# A minibinder against the Pam3 baseplate plug

A tyrosine lies in a strand of the gp18 domain-containing baseplate plug protein of cyanophage Pam3, with hydrophobic side chains and a glutamate nearby. Every structure and binding outcome described here was computed, and none was measured.

Target: MNLQEIPLTPNNQHFSITLAGQLLNMRIIWRDAAGWVMDLMNSADEVLISGAPLVPGVDLLAQYKHLGIKGALVVAVENTAEQYPSKTNLGLASHLYFIPESP

Starting binder: MSAYDRAERRALRRLRSRRRRRAFRRAFREFRRDPFSPRFWYAPGSTRARLVFALRSDDGSVLAIVFLYGDGSVVVNPLELPQ

Predicted starting complex, target first:
């Protein structure tokens, strides 16, 4: 059982990633009022999750277990003064982790 | 009291539920026994050396993400779980 960091930068980005053996596309965009938000797409770019804010304290996949992605997707922040991913700390002091289901 | 014992005490003060504290003690004991296990991940790109743990309940649910630093300090990111 491993924790997998999804490597982000403080930029709008769109990339392919494998989570629990599923090939997906992920898009991360800064939106002024909402902060960083995630869209998750299948390999054909059909949207599975739209507009999920990157916020700590929750499993971002909690309401999407029907998609069969076996694990949790979790935001964590190292700096207690910045409790959310900021425009400048994404991928530096704030992180996105995938935690596969324990076997 | 060792640096690991101090780090454990700091982490446990920040974990407010019995379930999270039990998960942390289990993960930290495993870390102390086998710090190079593939269960423990060292995060590249961090501005300082640290270890990152996902704390799990017995049913496998993630309870928290914990950062443990070389100086013994600890940062905890708990998940809000239904009680």
């Amino acid at each position: 059982m491993n924790l997998q960091e999804i490597p982000l930068t403080p930029n709008n980005q769109h990339f392919s990633i494998t989570l629990a053996g599923q090939l997906l596309n992920m898009r991360i965009i800064w939106r002024d009022a909402a902060g960083w938000v995630m869209d998750l797409m299948n390999s054909a770019d059909e949207v599975l999750i739209s507009g999920a804010p990157l916020v700590p304290g929750v499993d971002l996949l909690a309401q999407y277990k029907h998609l069969g992605i076996k694990g949790a997707l979790v935001v964590a922040v190292e700096n207690t003064a910045e409790q959310y991913p900021s425009k400048t700390n994404l991928g530096l002091a704030s992180h996105l982790y995938f935690i596969p289901e324990s076997p | 009291m060792s640096a690991y014992d101090r780090a454990e005490r700091r982490a446990l003060r920040r974990l407010r539920s019995r379930r999270r504290r039990r998960a942390f003690r289990r993960a930290f004991r495993e870390f102390r026994r086998d710090p190079f296990s593939p269960r423990f991940w060292y995060a590249p790109g961090s501005t300082r050396a640290r270890l990152v743990f996902a704390l799990r309940s017995d049913d496998g649910s993630v309870l928290a993400i914990v950062f443990l630093y070389g100086d013994g300090s600890v940062v905890v990111n708990p998940l809000e779980l239904p009680q």

That tyrosine, the target's Tyr97, initially met the binder's Trp41, Val52, Ile65 and Phe67. Each variant was built on the incumbent, the best design so far, and compared with it. Substitutions are always in the binder.

## The sheet facing Glu78 and Tyr97

The first variant changed Arg39 to Ile and Arg50 to Gly. Arg39 had grazed the target's Met1 and Asn2, while Arg50 formed a salt bridge with its Glu78. The pair was predicted to be harmless but was not kept. Ile39 rested against Asn2 and Gly50 made no lasting contact, suggesting that the salt bridge was dispensable.

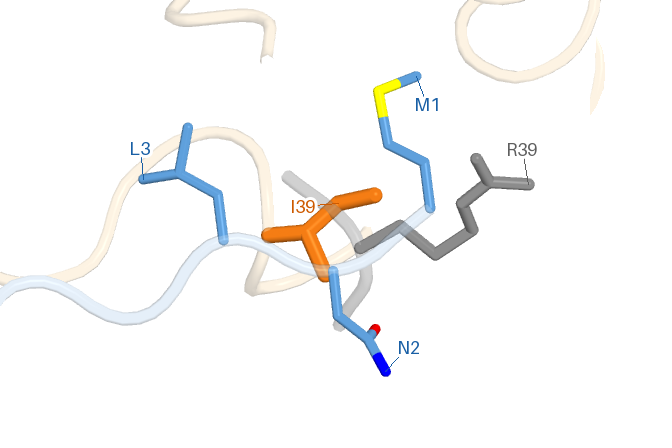
Arg39 to Ile near the target's Met1, Asn2 and Leu3, with the old binder overlaid on the new pose (old side chain gray, new orange, target blue). These views use one predicted model apiece and draw its polar contacts as dashes; the text counts only contacts that most of the models share.

Next came Val52 to Glu and Asn77 to Gln. Val52 had lain against the target's Leu3 and Tyr97, and Asn77 touched its Ala76 and Val77, hydrogen bonding to the latter's backbone. This variant ranked far lower and could not be placed reliably. A charge in a hydrophobic patch or an overlong amide could have been responsible.

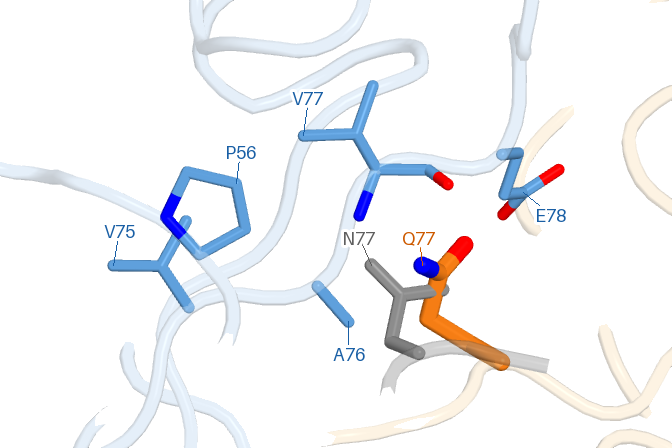
Asn77 to Gln beside the target's Val75, Ala76 and Val77.

The same contacts were at stake with Val52 to Asn and Asn77 to Asp. Again the ranking fell steeply, and the pose was uncertain. Asn is polar for a hydrophobic patch, and Asp lacks the amide hydrogen donor, but neither effect was isolated.

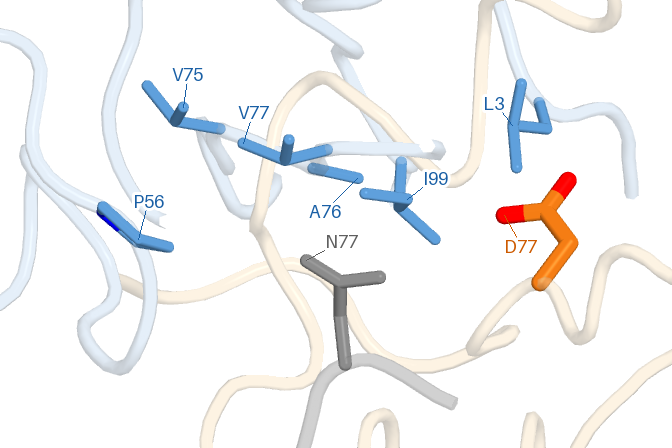
Asn77 to Asp near the target's Ala76 and Val77, with the variant overlaid on the earlier pose.

Arg50 to Phe and Tyr69 to Phe replaced the salt bridge and a hydrogen bond to the target's Glu78. The ranking hardly moved, and the incumbent stayed. Phe50 found no stable partner, but Phe69 lay against Glu78, and the binder's Phe67 reached the target's Val77. Nonpolar contact with the glutamate apparently sufficed.

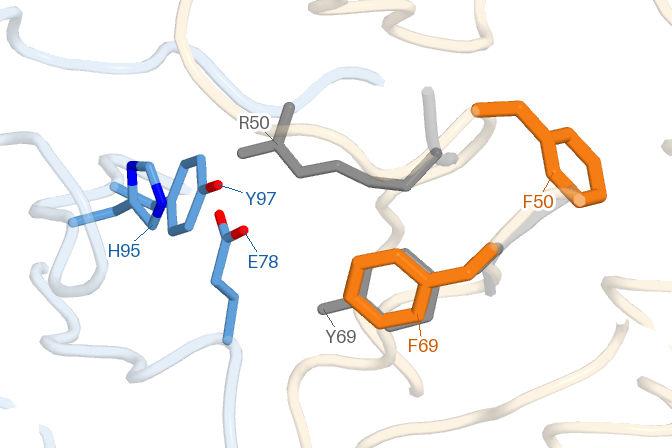
Tyr69 to Phe and Arg50 to Phe, with the target's Glu78, His95 and Tyr97.

## Strand 4 and the surrounding rim

Tyr69 to Phe, again removing the bond to the target's Glu78, was then paired with Leu79 to Phe. Leu79 had contacted the target's Gly57, Val58 and Val74. This variant ranked higher and became the incumbent. Phe69 met Glu78, Phe79 covered Gly57 and Val74, and the binder's Arg10 gained the target's Thr80. Since Phe69 had appeared in a neutral pair, the broad ring at 79 was the likelier contributor, though it was not tested alone.

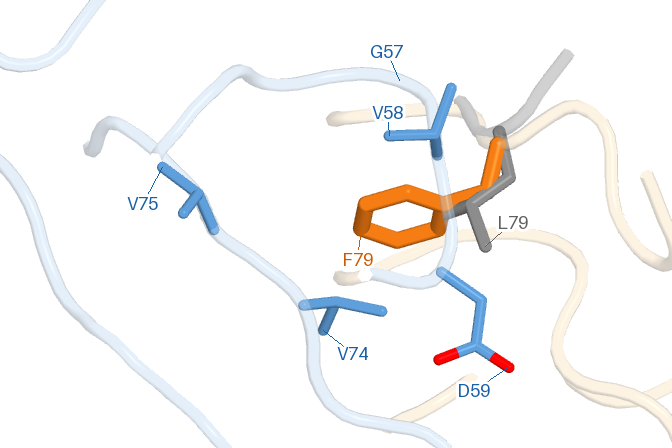
Leu79 to Phe beside the target's Gly57, Val58 and Val74.

Trp41 to Asp came with Glu80 to Phe. By now Trp41 only brushed the target's Asn2, while Glu80 shared a backbone hydrogen bond with its Gly57. The pair was predicted to be very helpful, and both were carried forward. Asp41 settled against Asn2, and Phe80 kept the bond while adding contact with Gly57, whose lack of a side chain leaves room for a ring. The binder's Tyr42 also reached the target's Met1, and its Thr47 bonded to the backbone of the target's Leu92. The gain may have come from this wider fit.

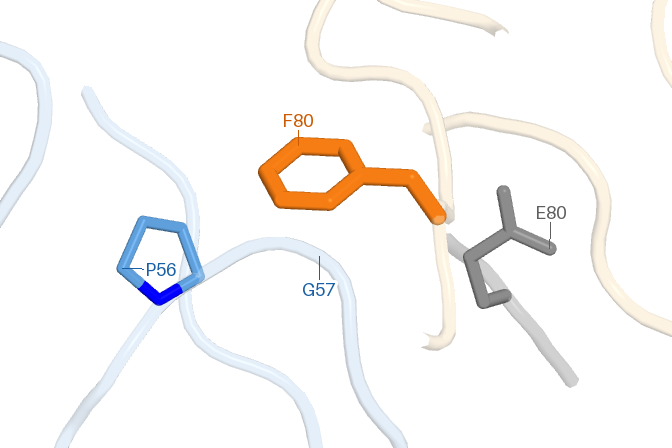
Glu80 to Phe next to the target's Pro56 and Gly57.

The following variant changed Arg14, at the fringe of the target's Gln83, to Lys, and Phe79, over its Gly57 and Val74, to Arg. It ranked far lower. Lys14 stayed marginal, Arg79 merely skimmed Gly57 and Asp59, and the binder's Thr47 lost the target's Leu92 and His95. A charged chain was probably a poor cover for Val74.

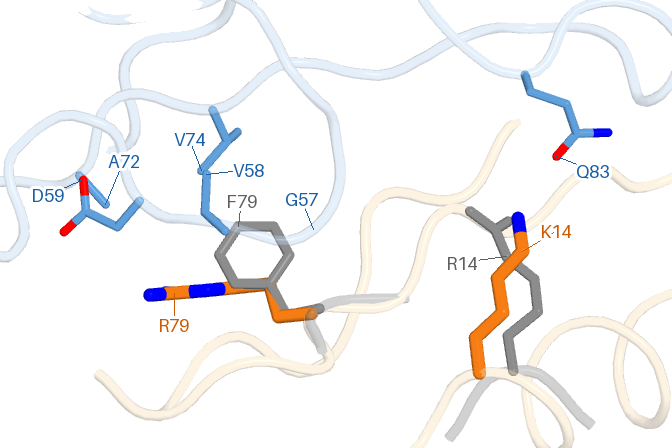
Phe79 to Arg and Arg14 to Lys, with the target's Gly57, Asp59, Val74 and Gln83.

Phe69 to Leu and Leu81 to Ser altered side chains lying against the target's Glu78 and Val58, respectively. These were predicted to be harmless, leaving the incumbent in place. Both contacts became faint, so neither seemed essential.

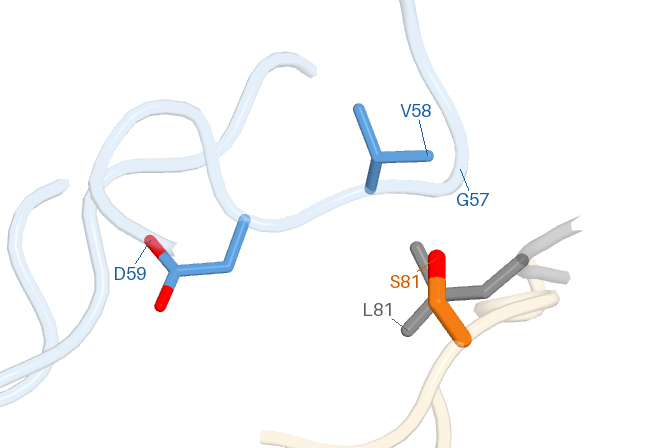
Leu81 to Ser near the target's Gly57, Val58 and Asp59.

Arg14 to Asn and Gly60 to Thr involved residues only just reaching the target's Gln83 and Ser102. The variant ranked much lower. Neither new residue held a contact, and the binder's Thr47 lost interactions with the target's Leu92 and His95. Such marginal original contacts explain little, though Thr may have strained a loop that needed glycine's flexibility.

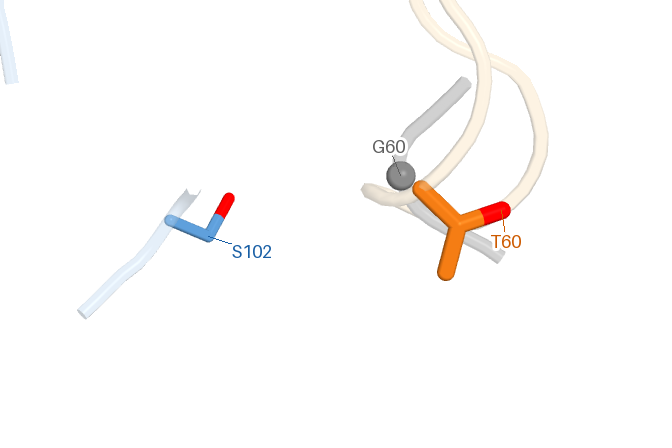
Gly60 to Thr near the target's Ser102.

## The central strands and their flanks

Val62 to Trp was combined with Phe67 to Asn. Val62 had touched the target's Ile99, and Phe67 spanned its Ala76, Val77, Glu78, His95 and Tyr97. The prediction was strongly harmful. Trp62 had no settled contact, and Asn67 offered only a hydrogen bond to Tyr97, probably a poor exchange for the ring's broad coverage.

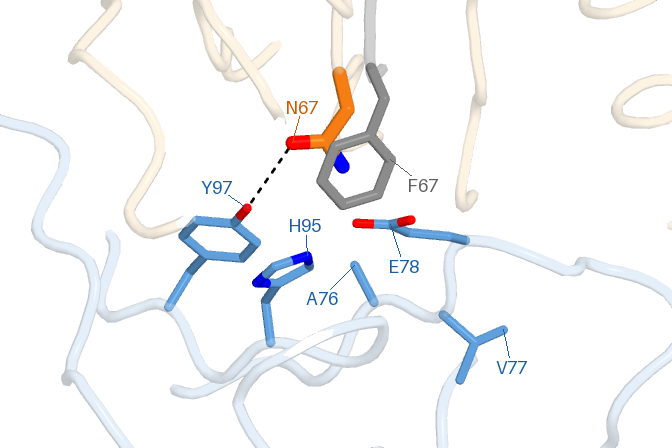
Phe67 to Asn among the target's Ala76, Val77, Glu78, His95 and Tyr97.

Asp41 to Glu lengthened the side chain against the target's Asn2, while Pro82 to Val changed a residue with no regular partner. Together they ranked far lower. Glu41 bonded to the backbone of the target's Met1, and Val82 stayed free. The binder's Tyr42, Ser46 and Thr47 lost contacts, so the longer acid may have shifted that segment, though losing proline's rigidity could also have mattered.

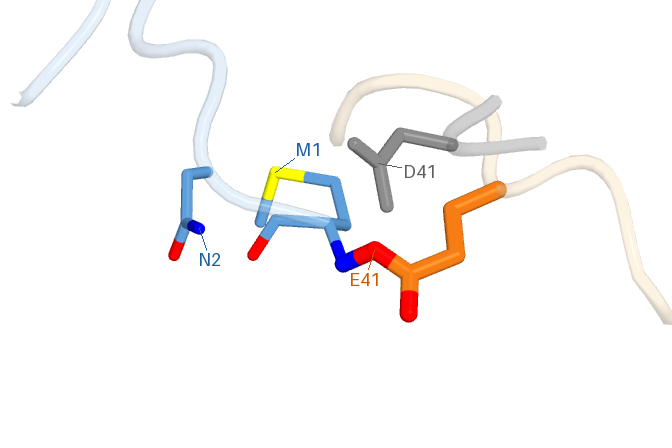
Asp41 to Glu by the target's Met1 and Asn2, with the old binder overlaid on the new pose.

Another variant made Ala49 to Glu and Arg56 to Lys. Ala49 had grazed the target's Glu78, while Arg56 bonded to the backbone of its Pro100 and touched Ser102. A large drop in rank followed. Neither replacement kept a contact. Lys may have lacked arginine's reach, and Glu49 may have been repelled by Glu78.

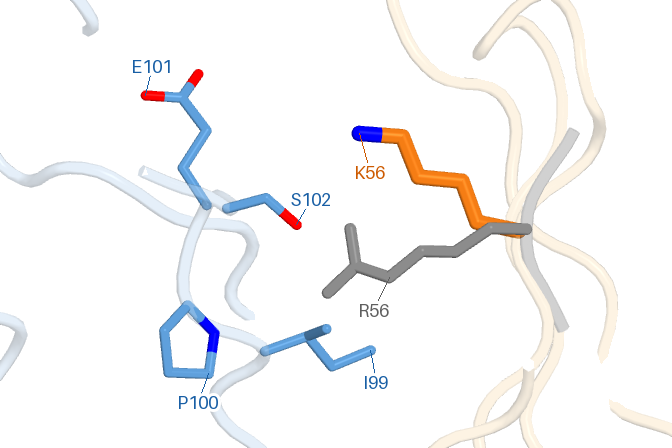
Arg56 to Lys beside the target's Ile99, Pro100 and Ser102.

Asp41 to His and Tyr42 to Phe changed the residues against the target's Asn2 and Met1, respectively. They were predicted to be very harmful. His41 touched both and bonded to the Met1 backbone, Phe42 only brushed the target's Asn2 and Leu3, and the binder's Thr47 lost the target's Leu92. As with Glu41, reaching Met1 may have displaced the neighboring segment.

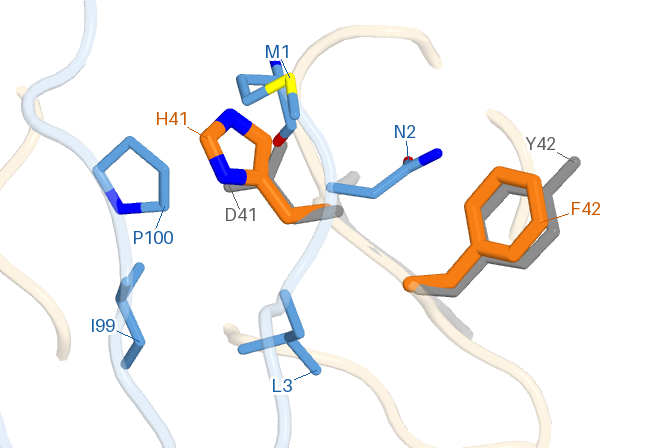
Asp41 to His and Tyr42 to Phe near the target's Met1, Asn2 and Leu3.

Arg14 to Phe, at the edge of the target's Gln83, accompanied Val52 to Gly, over its Leu3 and Tyr97. This variant also ranked far lower. Both positions lost contact, as did the binder's residues 41 to 43. Glycine probably left a hollow and weakened the strand.

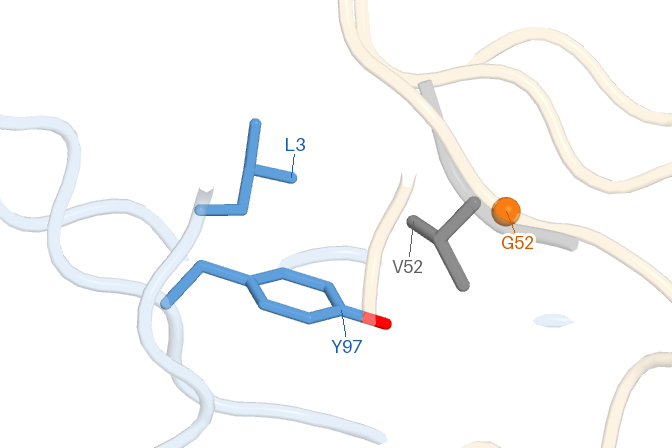
Val52 to Gly opposite the target's Leu3 and Tyr97.

## Around Gly57 and Val74

Pro78 to Ala and Phe80 to Tyr both lay by the target's Gly57, which Pro78 skimmed and Phe80 covered and bonded to. The ranking fell sharply. Ala78 remained peripheral, and Tyr80 kept the backbone bond but lost the packing. The binder's Tyr42, Ser46 and Thr47 lost contacts too. The added hydroxyl may have moved the ring, but the contacts do not fully explain so large a loss.

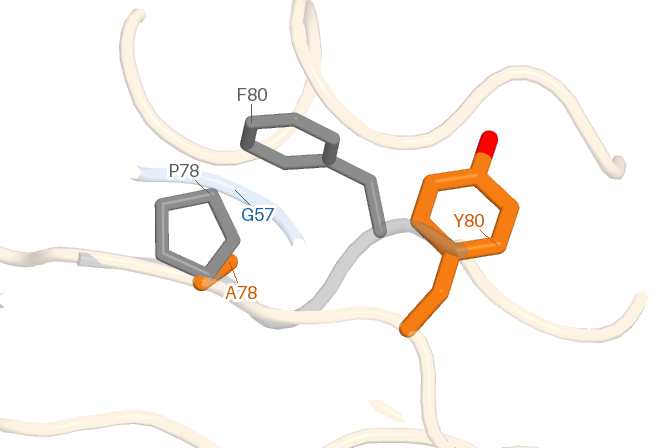
Phe80 to Tyr and Pro78 to Ala by the target's Gly57, with the old binder overlaid on the new pose.

Arg10 to Tyr and Phe79 to Ala replaced residues against the target's Thr80 and its Gly57 and Val74, respectively. The pair ranked lower. Tyr10 retained Thr80, but Ala79 lost its contacts, and the binder's Phe80 lost its bond to Gly57. Bulk at 79 probably helped seat this strand.

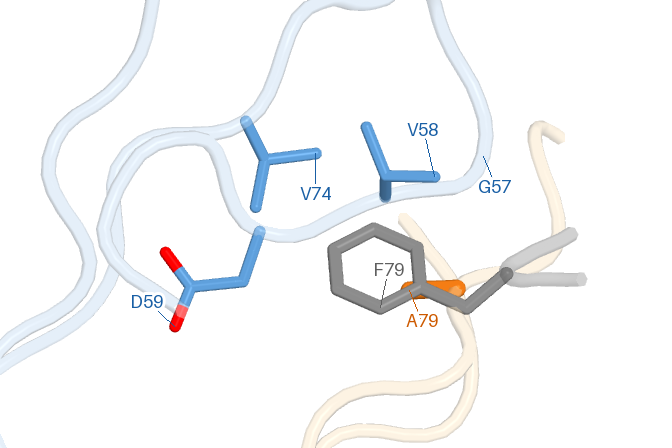
Phe79 to Ala facing the target's Gly57, Val58 and Val74.

Ala3 to Glu changed a residue clear of the target, and Pro78 to Val one that just grazed its Gly57. This variant ranked higher and took over as incumbent. Neither position gained contacts, so any explanation is indirect, such as valine's preference for strands. Elsewhere, the binder's Leu63 met the target's Val74 and Ile99, and its Arg56 bonded to the Ile99 backbone, while a few other hydrophobic contacts lapsed.

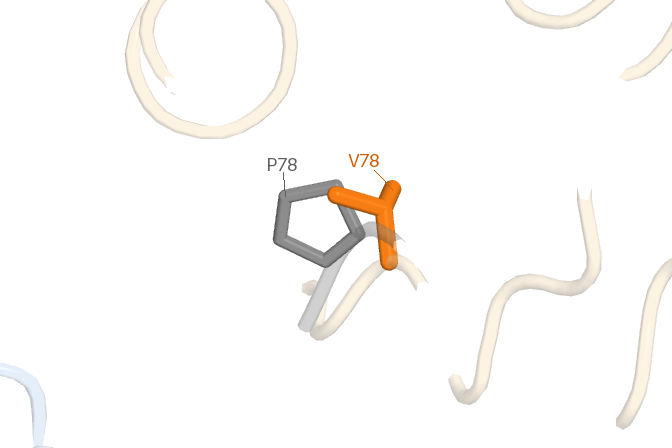
Pro78 to Val, with no target residue close enough to be drawn.

Leu63 to Glu was tried with Phe80 to Ser. Leu63 had bridged the target's Val74 and Ile99, and Phe80 held the backbone bond to its Gly57. The pair was predicted to be severely harmful. Ser80 preserved that bond, but Glu63 kept only Ile99, and the binder's Arg56 lost the Ile99 backbone. A charge between hydrophobic residues was a plausible cause, as was the missing ring.

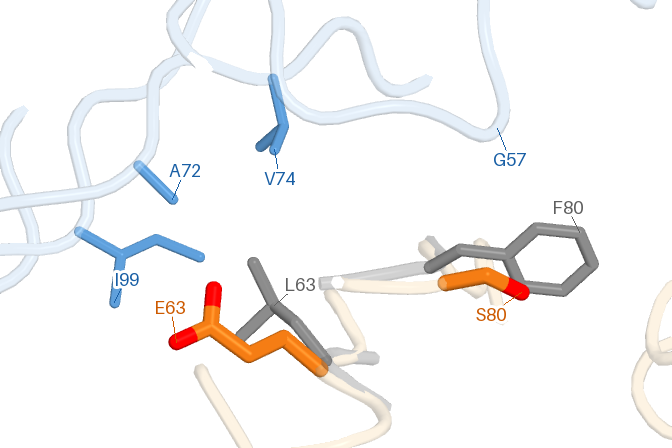
Leu63 to Glu and Phe80 to Ser, with the target's Gly57, Val74 and Ile99.

## The whole interface

The best design carried Ala3 to Glu, Trp41 to Asp, Tyr69 to Phe, Pro78 to Val, Leu79 to Phe and Glu80 to Phe. It ranked far higher than the start, with a confidently predicted interface.

Final binder: MSEYDRAERRALRRLRSRRRRRAFRRAFREFRRDPFSPRFDYAPGSTRARLVFALRSDDGSVLAIVFLFGDGSVVVNVFFLPQ

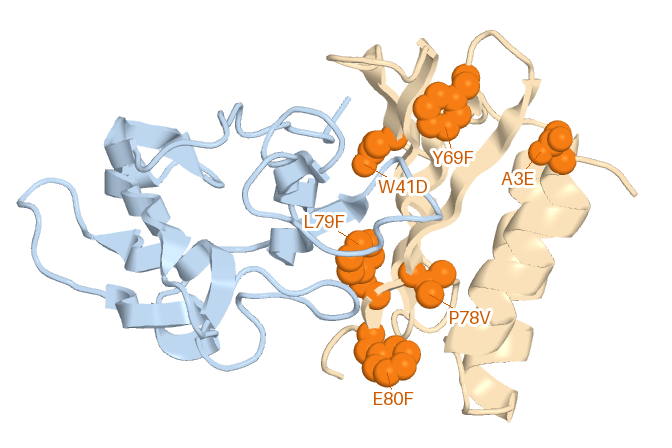
The final complex, with the target pale blue, the binder pale orange and the changed side chains as orange spheres.

The predictions favored hydrophobic cover for the target's Leu3, Val74, Ala76, Tyr97 and Ile99, supplied by the binder's Val52, Ala54, Leu63, Ile65, Phe67 and Phe79. They also favored Phe at binder position 80 and a short Asp at 41. Around this core, the binder's Arg56, Asn77, Phe80 and Thr47 bonded to the target's backbone at Ile99 and Pro100, Val77, Gly57 and Leu92, respectively. Charge pairing with the target's Glu78 appeared optional.

Because substitutions came in pairs, the cautions are inferences. The predictions favored keeping Arg14 and Gly60, and avoiding larger residues at binder position 41, changes that dislodge Thr47, and charged, polar or very small side chains at 52, 63, 67 and 79.